# Antibody Fv changes against a four helix bundle protein

The target is a four helix bundle protein: MSKLRTQNYNSNLKSNLRNRSYLFSLDIIKLISSLPNQRIYWTICDQLLRSATSIGANIIEAKASSSRKDFIKFYEIALKSGNETKYWLYLLRDSNLVTDEDVGKLIVEAEELVNMIASSLLTLKGKK

The starting Fv, with its heavy chain (HC) and light chain (LC) each numbered sequentially: VH: QVQLQESGPGLVKPSETLSLTCAVSGYPINSRSYWGWIRQPPGKGLEWIGSIFNLVNTKYNPSLKSRVTISVDTSKNQFSLKLSSVTAADTAVYYCAGGPKGRRIFENWGQGTLVTVSS VL: QSVLTQPPSVSAAPGQKVTISCSGSSSLFRRGYISWYQQLPGTAPKLLIYDDNKRPSGIPDRFSGSKSGTSATLGITGLQTGDEADYYCGTSDYVNGDVFGGGTKLEIK

Backbone model:
Amino acid sequence: MSKLRTQNYNSNLKSNLRNRSYLFSLDIIKLISSLPNQRIYWTICDQLLRSATSIGANIIEAKASSSRKDFIKFYEIALKSGNETKYWLYLLRDSNLVTDEDVGKLIVEAEELVNMIASSLLTLKGKK
Amino acid sequence: QVQLQESGPGLVKPSETLSLTCAVSGYPINSRSYWGWIRQPPGKGLEWIGSIFNLVNTKYNPSLKSRVTISVDTSKNQFSLKLSSVTAADTAVYYCAGGPKGRRIFENWGQGTLVTVSS
Amino acid sequence: QSVLTQPPSVSAAPGQKVTISCSGSSSLFRRGYISWYQQLPGTAPKLLIYDDNKRPSGIPDRFSGSKSGTSATLGITGLQTGDEADYYCGTSDYVNGDVFGGGTKLEIK
């Protein structure tokens, strides 16, 4: 792959990541808002909301950073938050608080976001 | 085999409450499945009324939610629909339906029961 | 508009192929899985397709489903007179619940 084509791919990936993580946060808010206001949902949904919205928030913080070191730090937080988000989604599904269909596409999207962030981190760190 | 059977009055007066029961056989209703009510006005299409998942997660059609209650009686293996303040527009065939454990699909349907709203 | 849109009717001759379309909003298609139901005259609906393209046991492979973007398609090949029915698409949306299309009448001529 040419240097120019690789650079454009990475730029498009980062833009796609920001937009997708924002839409993902909106979808998680809608999922949580659709669930019963009952004690068995409260703690899981609070943790899910915090971790899911943290993905996009840290992607934005990274883009505002002035150093490569800070950029990497924010992406590491986003990656950690993405992996945590998957855990809460699996917990909702496997505890039978939601149907498989309610969270299935969200789990796939969370995995794809995690993979995109992890790939970016490998590139950033491997250049050293 | 999972079988569903609707029952209830076929005639309801305007402003009253439509009340239907779905008897489920061959499968425990307290299982982690999705149980729903769907209606079809004469000559028209299917309209989802509401559903309950795992006895706790109830969802209703937004256009009907102020008038709809779905409840479960685990001792009788039945779930029920109440639709309050009915009008002639609520005349329809009412179906109950459900799906496999943990899934949100309507694989099994009752035969349907016609409910007419008339004075 | 959050509803699923289907053509009111389609027609074809015995032995031919027909497709029935189902379209909706991007959010509805992003959040949900598409199902298809057949309703023979005077009977309850019957599940033909779930999870966009999967058939329950007992549904012949001449029924197929697909989904792309904001459109889903039910394909029926080898049309038989017994296929004359109303066909509904449906989707599960964790925000709005279950949504059905308006239905498509298939006429075999």

All structures and outcomes here are computed predictions, and none has been tested by experiment.

## HC R32->Y, HC N54->K and LC G32->T

In the starting design, our first incumbent, HC R32 rests against target N96 and HC N54 hydrogen bonds to that residue's backbone. The backbone of LC G32 bonds to target K105. Our calculations indicate that these changes together disfavor complex formation.

HC Y32 gains a hydrogen bond to target D100, but HC K54 and LC T32 lose the bonds their predecessors made. Bonds from HC N57 and HC G102 to the target backbone also disappear. These losses probably outweigh the gain, though no single change can be blamed.

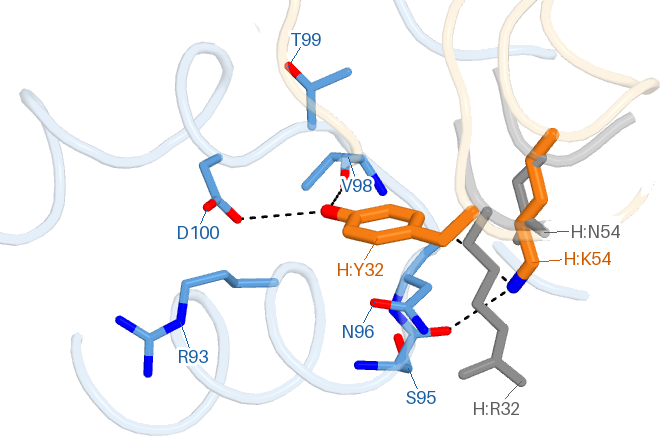
HC R32->Y and HC N54->K near target N96, T99 and D100, with old side chains gray, new ones orange and target residues blue. In every panel, a dashed line is a polar contact in that particular model; the discussion ignores those that don't recur across predictions.

## HC F53->T

HC F53, in CDR-H2, lies across target N96, L97, V98 and T99. Our read on threonine here is a probable loss in predicted affinity.

HC T53 reaches only target T99, and HC N57 and HC G102 lose their bonds to the target backbone. The broad aromatic ring seems both to cover this loop and to steady the polar contacts around it.

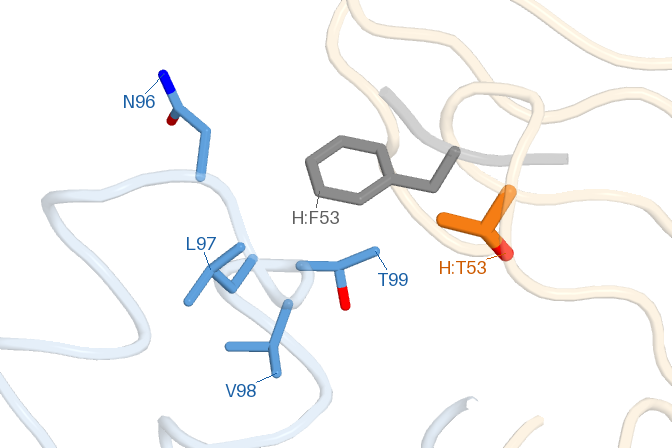
HC F53->T beside target N96, L97, V98 and T99.

## HC R103->G

HC R103, in CDR-H3, leans on target D100 and E101 and forms a salt bridge with the latter. Where glycine replaces it, modelled affinity is about preserved, and the incumbent stays.

HC G103 only grazes target E101, while LC R31 gains contact with target D27 and LC Y33 bonds to the backbone of target K105. These gains may compensate, or the salt bridge may be worth little.

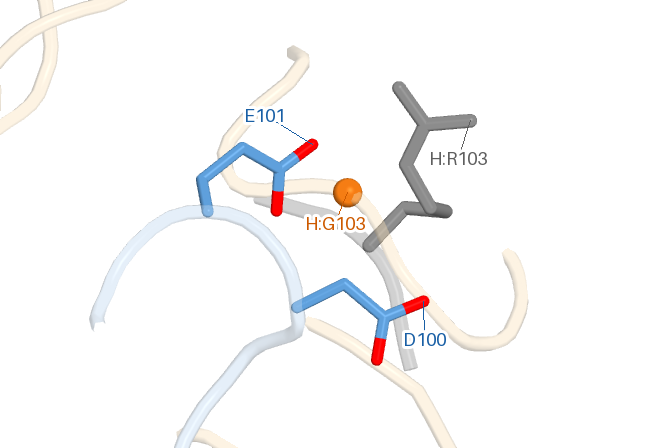
HC R103->G beside target D100 and E101.

## HC Y34->R, HC N54->G and HC R103->L

HC Y34, in CDR-H1, just brushes target T99. HC N54 bonds to the backbone of target N96, and HC R103 pairs with target E101. Applied to the incumbent, these changes are predicted to be detrimental to binding.

HC R34 adds no contact, HC G54 has no lasting hold on the target, and HC L103 touches target E101 without a charge to offer. Lost polar contacts are a plausible cause, but the changes cannot be separated.

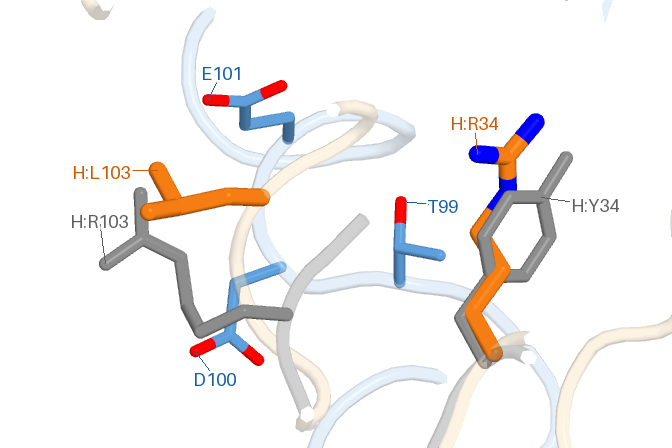
HC R103->L and HC Y34->R near target T99, D100 and E101.

## HC G102->R and HC R104->S

In CDR-H3, HC G102 makes a backbone-to-backbone hydrogen bond with target D100. HC R104 contacts target T99 and E101 and forms a salt bridge with target D102. Assuming the binder acquires both changes, the complex is expected to be more stable, and this variant becomes the incumbent.

HC R102 keeps the backbone bond and adds salt bridges to target D94 and D100. It also lies against target N96 and R93, bonding to the latter's backbone despite their like charges. HC S104 hydrogen bonds to target E101, and HC K59 takes over the pairing with target D102. Placing a positive charge between acidic residues probably helps, although this variant tests only the pair.

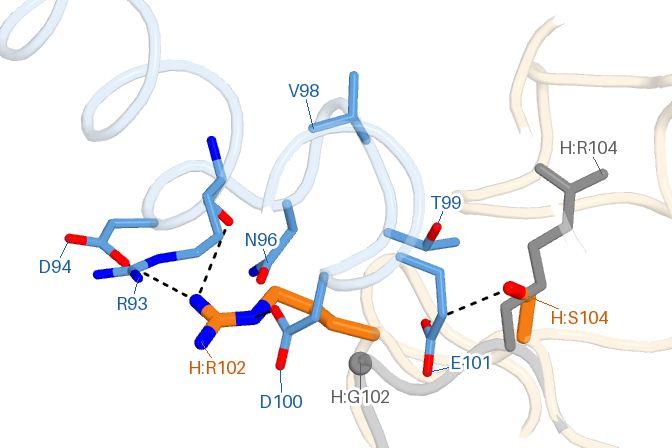
HC G102->R and HC R104->S among target R93, D94, N96, D100 and E101.

## LC Y94->F

LC Y94, in CDR-L3, nestles among target D27, K30, L31, D102 and L106. With phenylalanine under evaluation, the result is predicted to bind about as tightly as the incumbent, so the change is not kept.

The ring retains all those neighbors, and LC R31 gains a salt bridge to target D27. The hydroxyl appears dispensable in this partly hydrophobic patch.

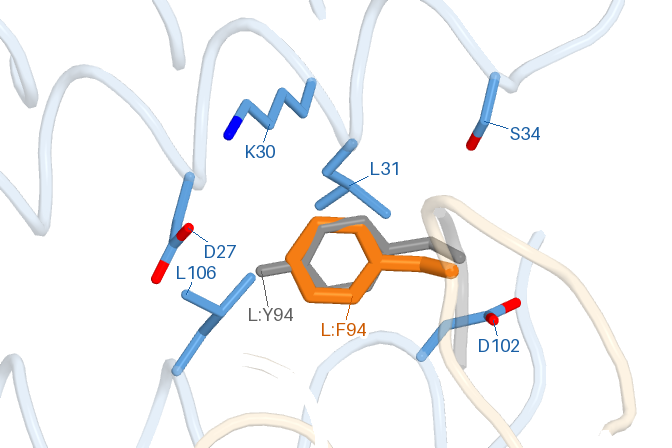
LC Y94->F among target D27, K30, L31, D102 and L106.

## HC L55->S, HC G99->N and LC Y94->F

Neither HC L55 in CDR-H2 nor HC G99 in CDR-H3 touches the target consistently, while LC Y94 occupies the patch around target L31 and L106. Our calculations indicate that this combination favors complex formation, and all three changes carry forward.

HC S55 and HC N99 still lack stable target contacts. The backbone of LC F94 bonds to target S34, HC I105 meets target E101, and LC R31 pairs with target D27. Since LC Y94->F was neutral alone, the HC changes probably contribute, perhaps through loop shape, but their own contacts do not explain the gain.

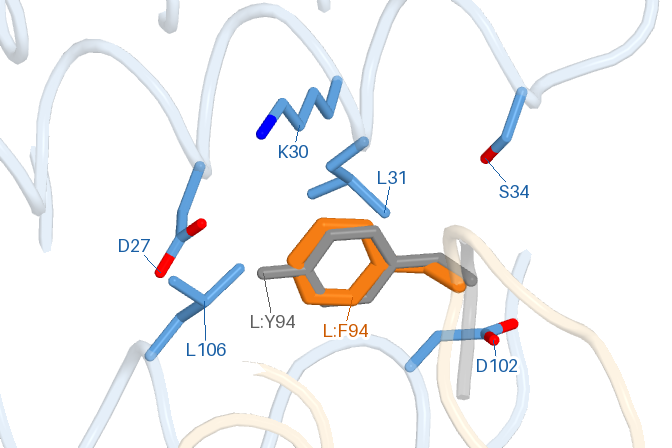
LC Y94->F with target D27, L31, S34 and L106.

## HC R102->E and LC F94->D

HC R102 bridges target D94 and D100, and LC F94 sits against target L31, L106 and their neighbors. Our read on making both acidic is a probable large loss in predicted affinity.

HC E102 keeps the backbone bond but loses the salt bridges and puts negative charge beside target D100. LC D94 gives up contact with target D27, K30 and L106. Charge repulsion and lost hydrophobic packing may both contribute.

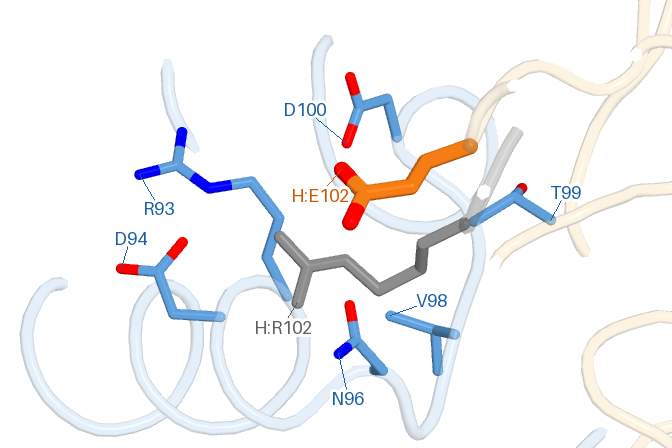
HC R102->E near target R93, D94 and D100.

## HC R102->D and HC I105->V

HC R102 holds target D94 and D100 by salt bridges, and nearby HC I105 rests on target E101. Where these changes are made, computed affinity falls steeply.

HC D102 faces the like charge of target D100 without even the backbone bond, and the shorter HC V105 scarcely reaches target E101. HC R32 picks up a salt bridge to target D100, apparently too little to compensate. Charge reversal is the likelier cause, though it is not isolated.

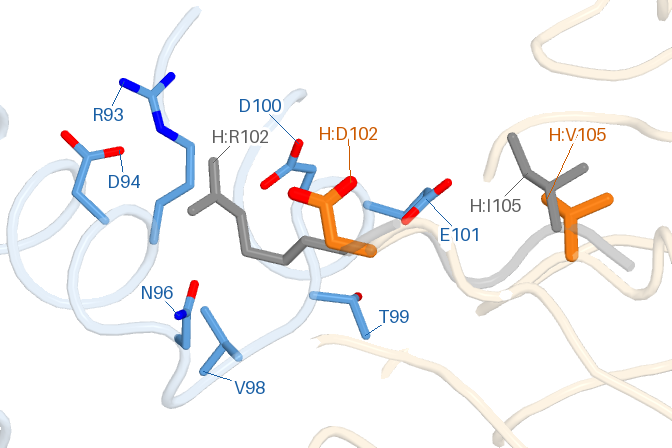
HC R102->D and HC I105->V near target D94, D100 and E101.

## HC N57->P

HC N57, in CDR-H2, touches target P36 and hydrogen bonds to the backbone of target L97. Applied to the incumbent, proline is predicted to be detrimental to binding.

HC P57 keeps neither contact, and HC S104 no longer rests on target T99. Proline cannot donate a hydrogen bond and restricts the backbone, either of which could explain the loss.

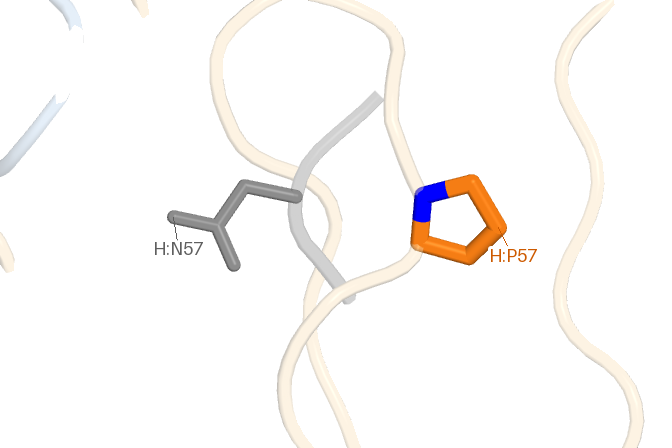
HC N57->P, with the old binder laid onto the new pose and no target residue close enough to draw.

## HC R32->L, HC S104->D and LC R30->S

HC R32 contacts target N96, HC S104 touches target T99 and bonds to target E101, and LC R30 forms a salt bridge with target D27. Assuming the binder acquires all three changes, the complex is expected to be far less stable.

The binder cannot be placed reliably, so there are no new contacts to interpret. Removing two arginines and adding an aspartate plausibly makes it too negative for this acidic site.

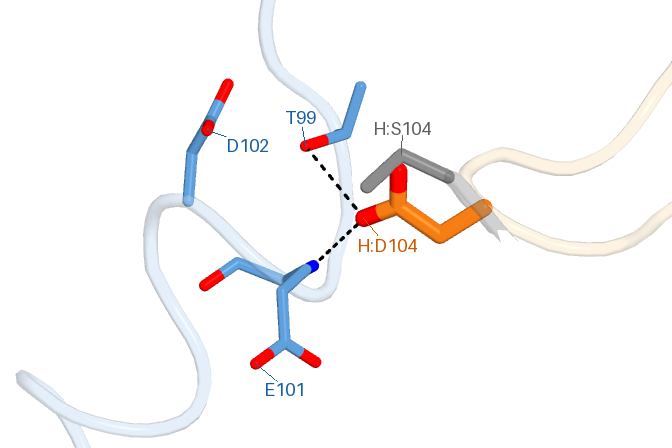
HC S104->D with target T99, E101 and D102.

## HC Y34->F

In the incumbent, HC Y34 lies against target T99. Removal of its hydroxyl is the change under evaluation, and the result is predicted to be a tighter binder. It becomes the incumbent.

HC F34 itself only skims target T99. Elsewhere, HC S31 gains a hydrogen bond to target N96, HC S104 switches its side-chain bond from target E101 to T99, and LC Y33 meets target E101. The benefit may be indirect, with the smaller side chain letting neighboring loops settle.

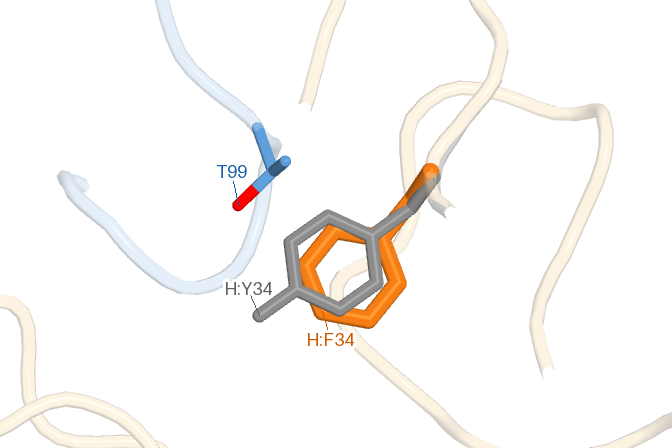
HC Y34->F beside target T99.

## HC S104->R

HC S104 hydrogen bonds to target T99 and, through its backbone, to target E101. Our calculations indicate that restoring the original arginine is about neutral toward complex formation, so serine stays.

HC R104 touches both residues and keeps the backbone bond, while HC K59 loses its salt bridge to target D102. Either side chain seems workable, which suggests that HC G102->R supplied the earlier paired gain, although the surrounding sequence has since changed.

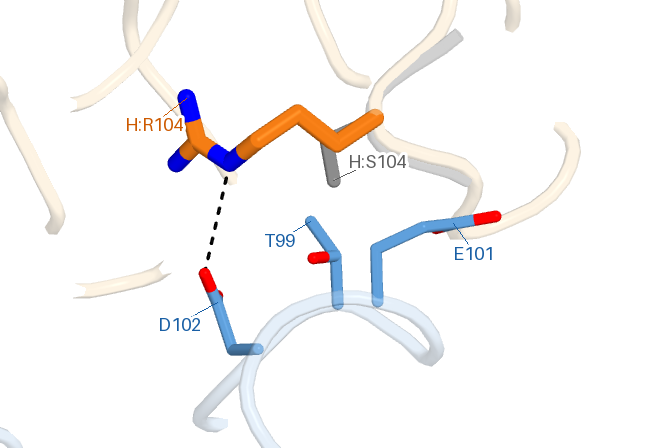
HC S104->R beside target T99, E101 and D102.

## HC F34->L and HC R102->Y

HC F34 has only a glancing contact with target T99, whereas HC R102 engages target R93, D94, N96 and D100. Our read on this pair is probably a large loss in computed affinity.

HC L34 remains at the margin. HC Y102 engages only target N96, and HC F53 loses contact with target N96 and L97. A bulky neutral ring apparently cannot replace arginine's salt bridges, though the leucine may share the blame.

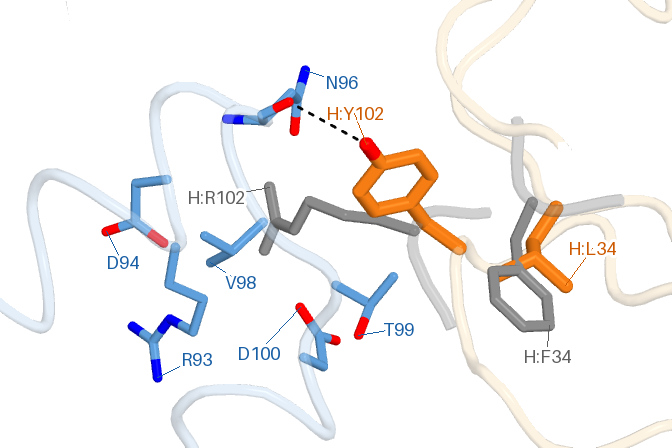
HC R102->Y and HC F34->L near target D94, N96, T99 and D100.

## LC D52->E

LC D52, in CDR-L2, forms a salt bridge with target K105. Where glutamate is substituted, predicted affinity is about preserved, and the incumbent stands.

LC E52 makes the same bridge, with some contacts gained and others lost in CDR-H3. The flexible lysine can probably accommodate either length of acid.

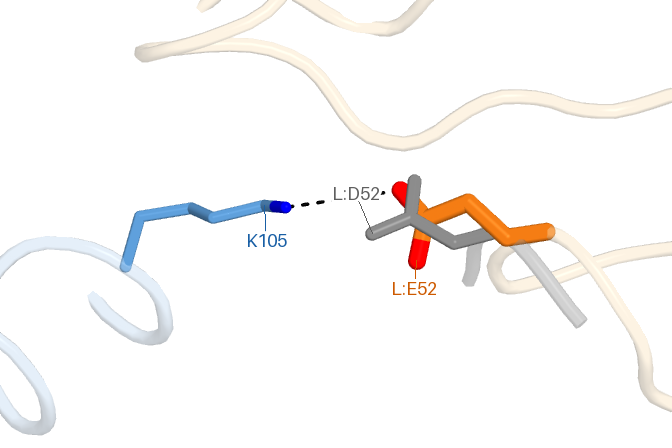
LC D52->E beside target K105.

## HC Y34->F, L55->S, G99->N, G102->R and R104->S with LC Y94->F

The best design overall carries these six changes. It is predicted to bind far better than the starting Fv, with a confidently modelled interface.

Its sequence: VH: QVQLQESGPGLVKPSETLSLTCAVSGYPINSRSFWGWIRQPPGKGLEWIGSIFNSVNTKYNPSLKSRVTISVDTSKNQFSLKLSSVTAADTAVYYCAGNPKRRSIFENWGQGTLVTVSS VL: QSVLTQPPSVSAAPGQKVTISCSGSSSLFRRGYISWYQQLPGTAPKLLIYDDNKRPSGIPDRFSGSKSGTSATLGITGLQTGDEADYYCGTSDFVNGDVFGGGTKLEIK

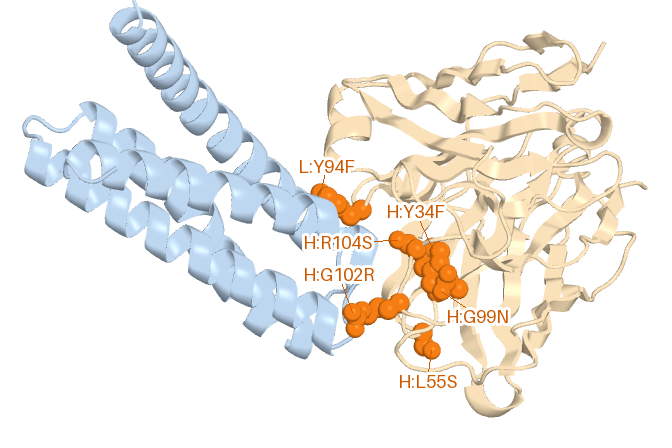
The whole final complex, with the target pale blue, the binder pale orange and side chains that differ from the start as orange spheres.

The predictions favor arginine at HC 102, reaching target D94 and D100. They also favor a broad ring at HC 53 over the loop from target N96 to T99, with asparagines at HC 54 and HC 57 bonding to its backbone. Phenylalanine is preferred to tyrosine at HC 34, while either ring suits LC 94 against target L31 and L106.

Around this core, the best design matches charges: LC R30 and LC R31 pair with target D27, HC K59 with target D102, and LC D52 with target K105. There is some latitude, since glycine at HC 103, arginine at HC 104 and glutamate at LC 52 are each tolerated.

The predictions argue against threonine at HC 53 and proline at HC 57. On the evidence of combined changes only, they also disfavor replacing HC N54, putting an acid or tyrosine at HC 102, and adding negative charge at HC 104 or LC 94, close to the target's own acidic residues.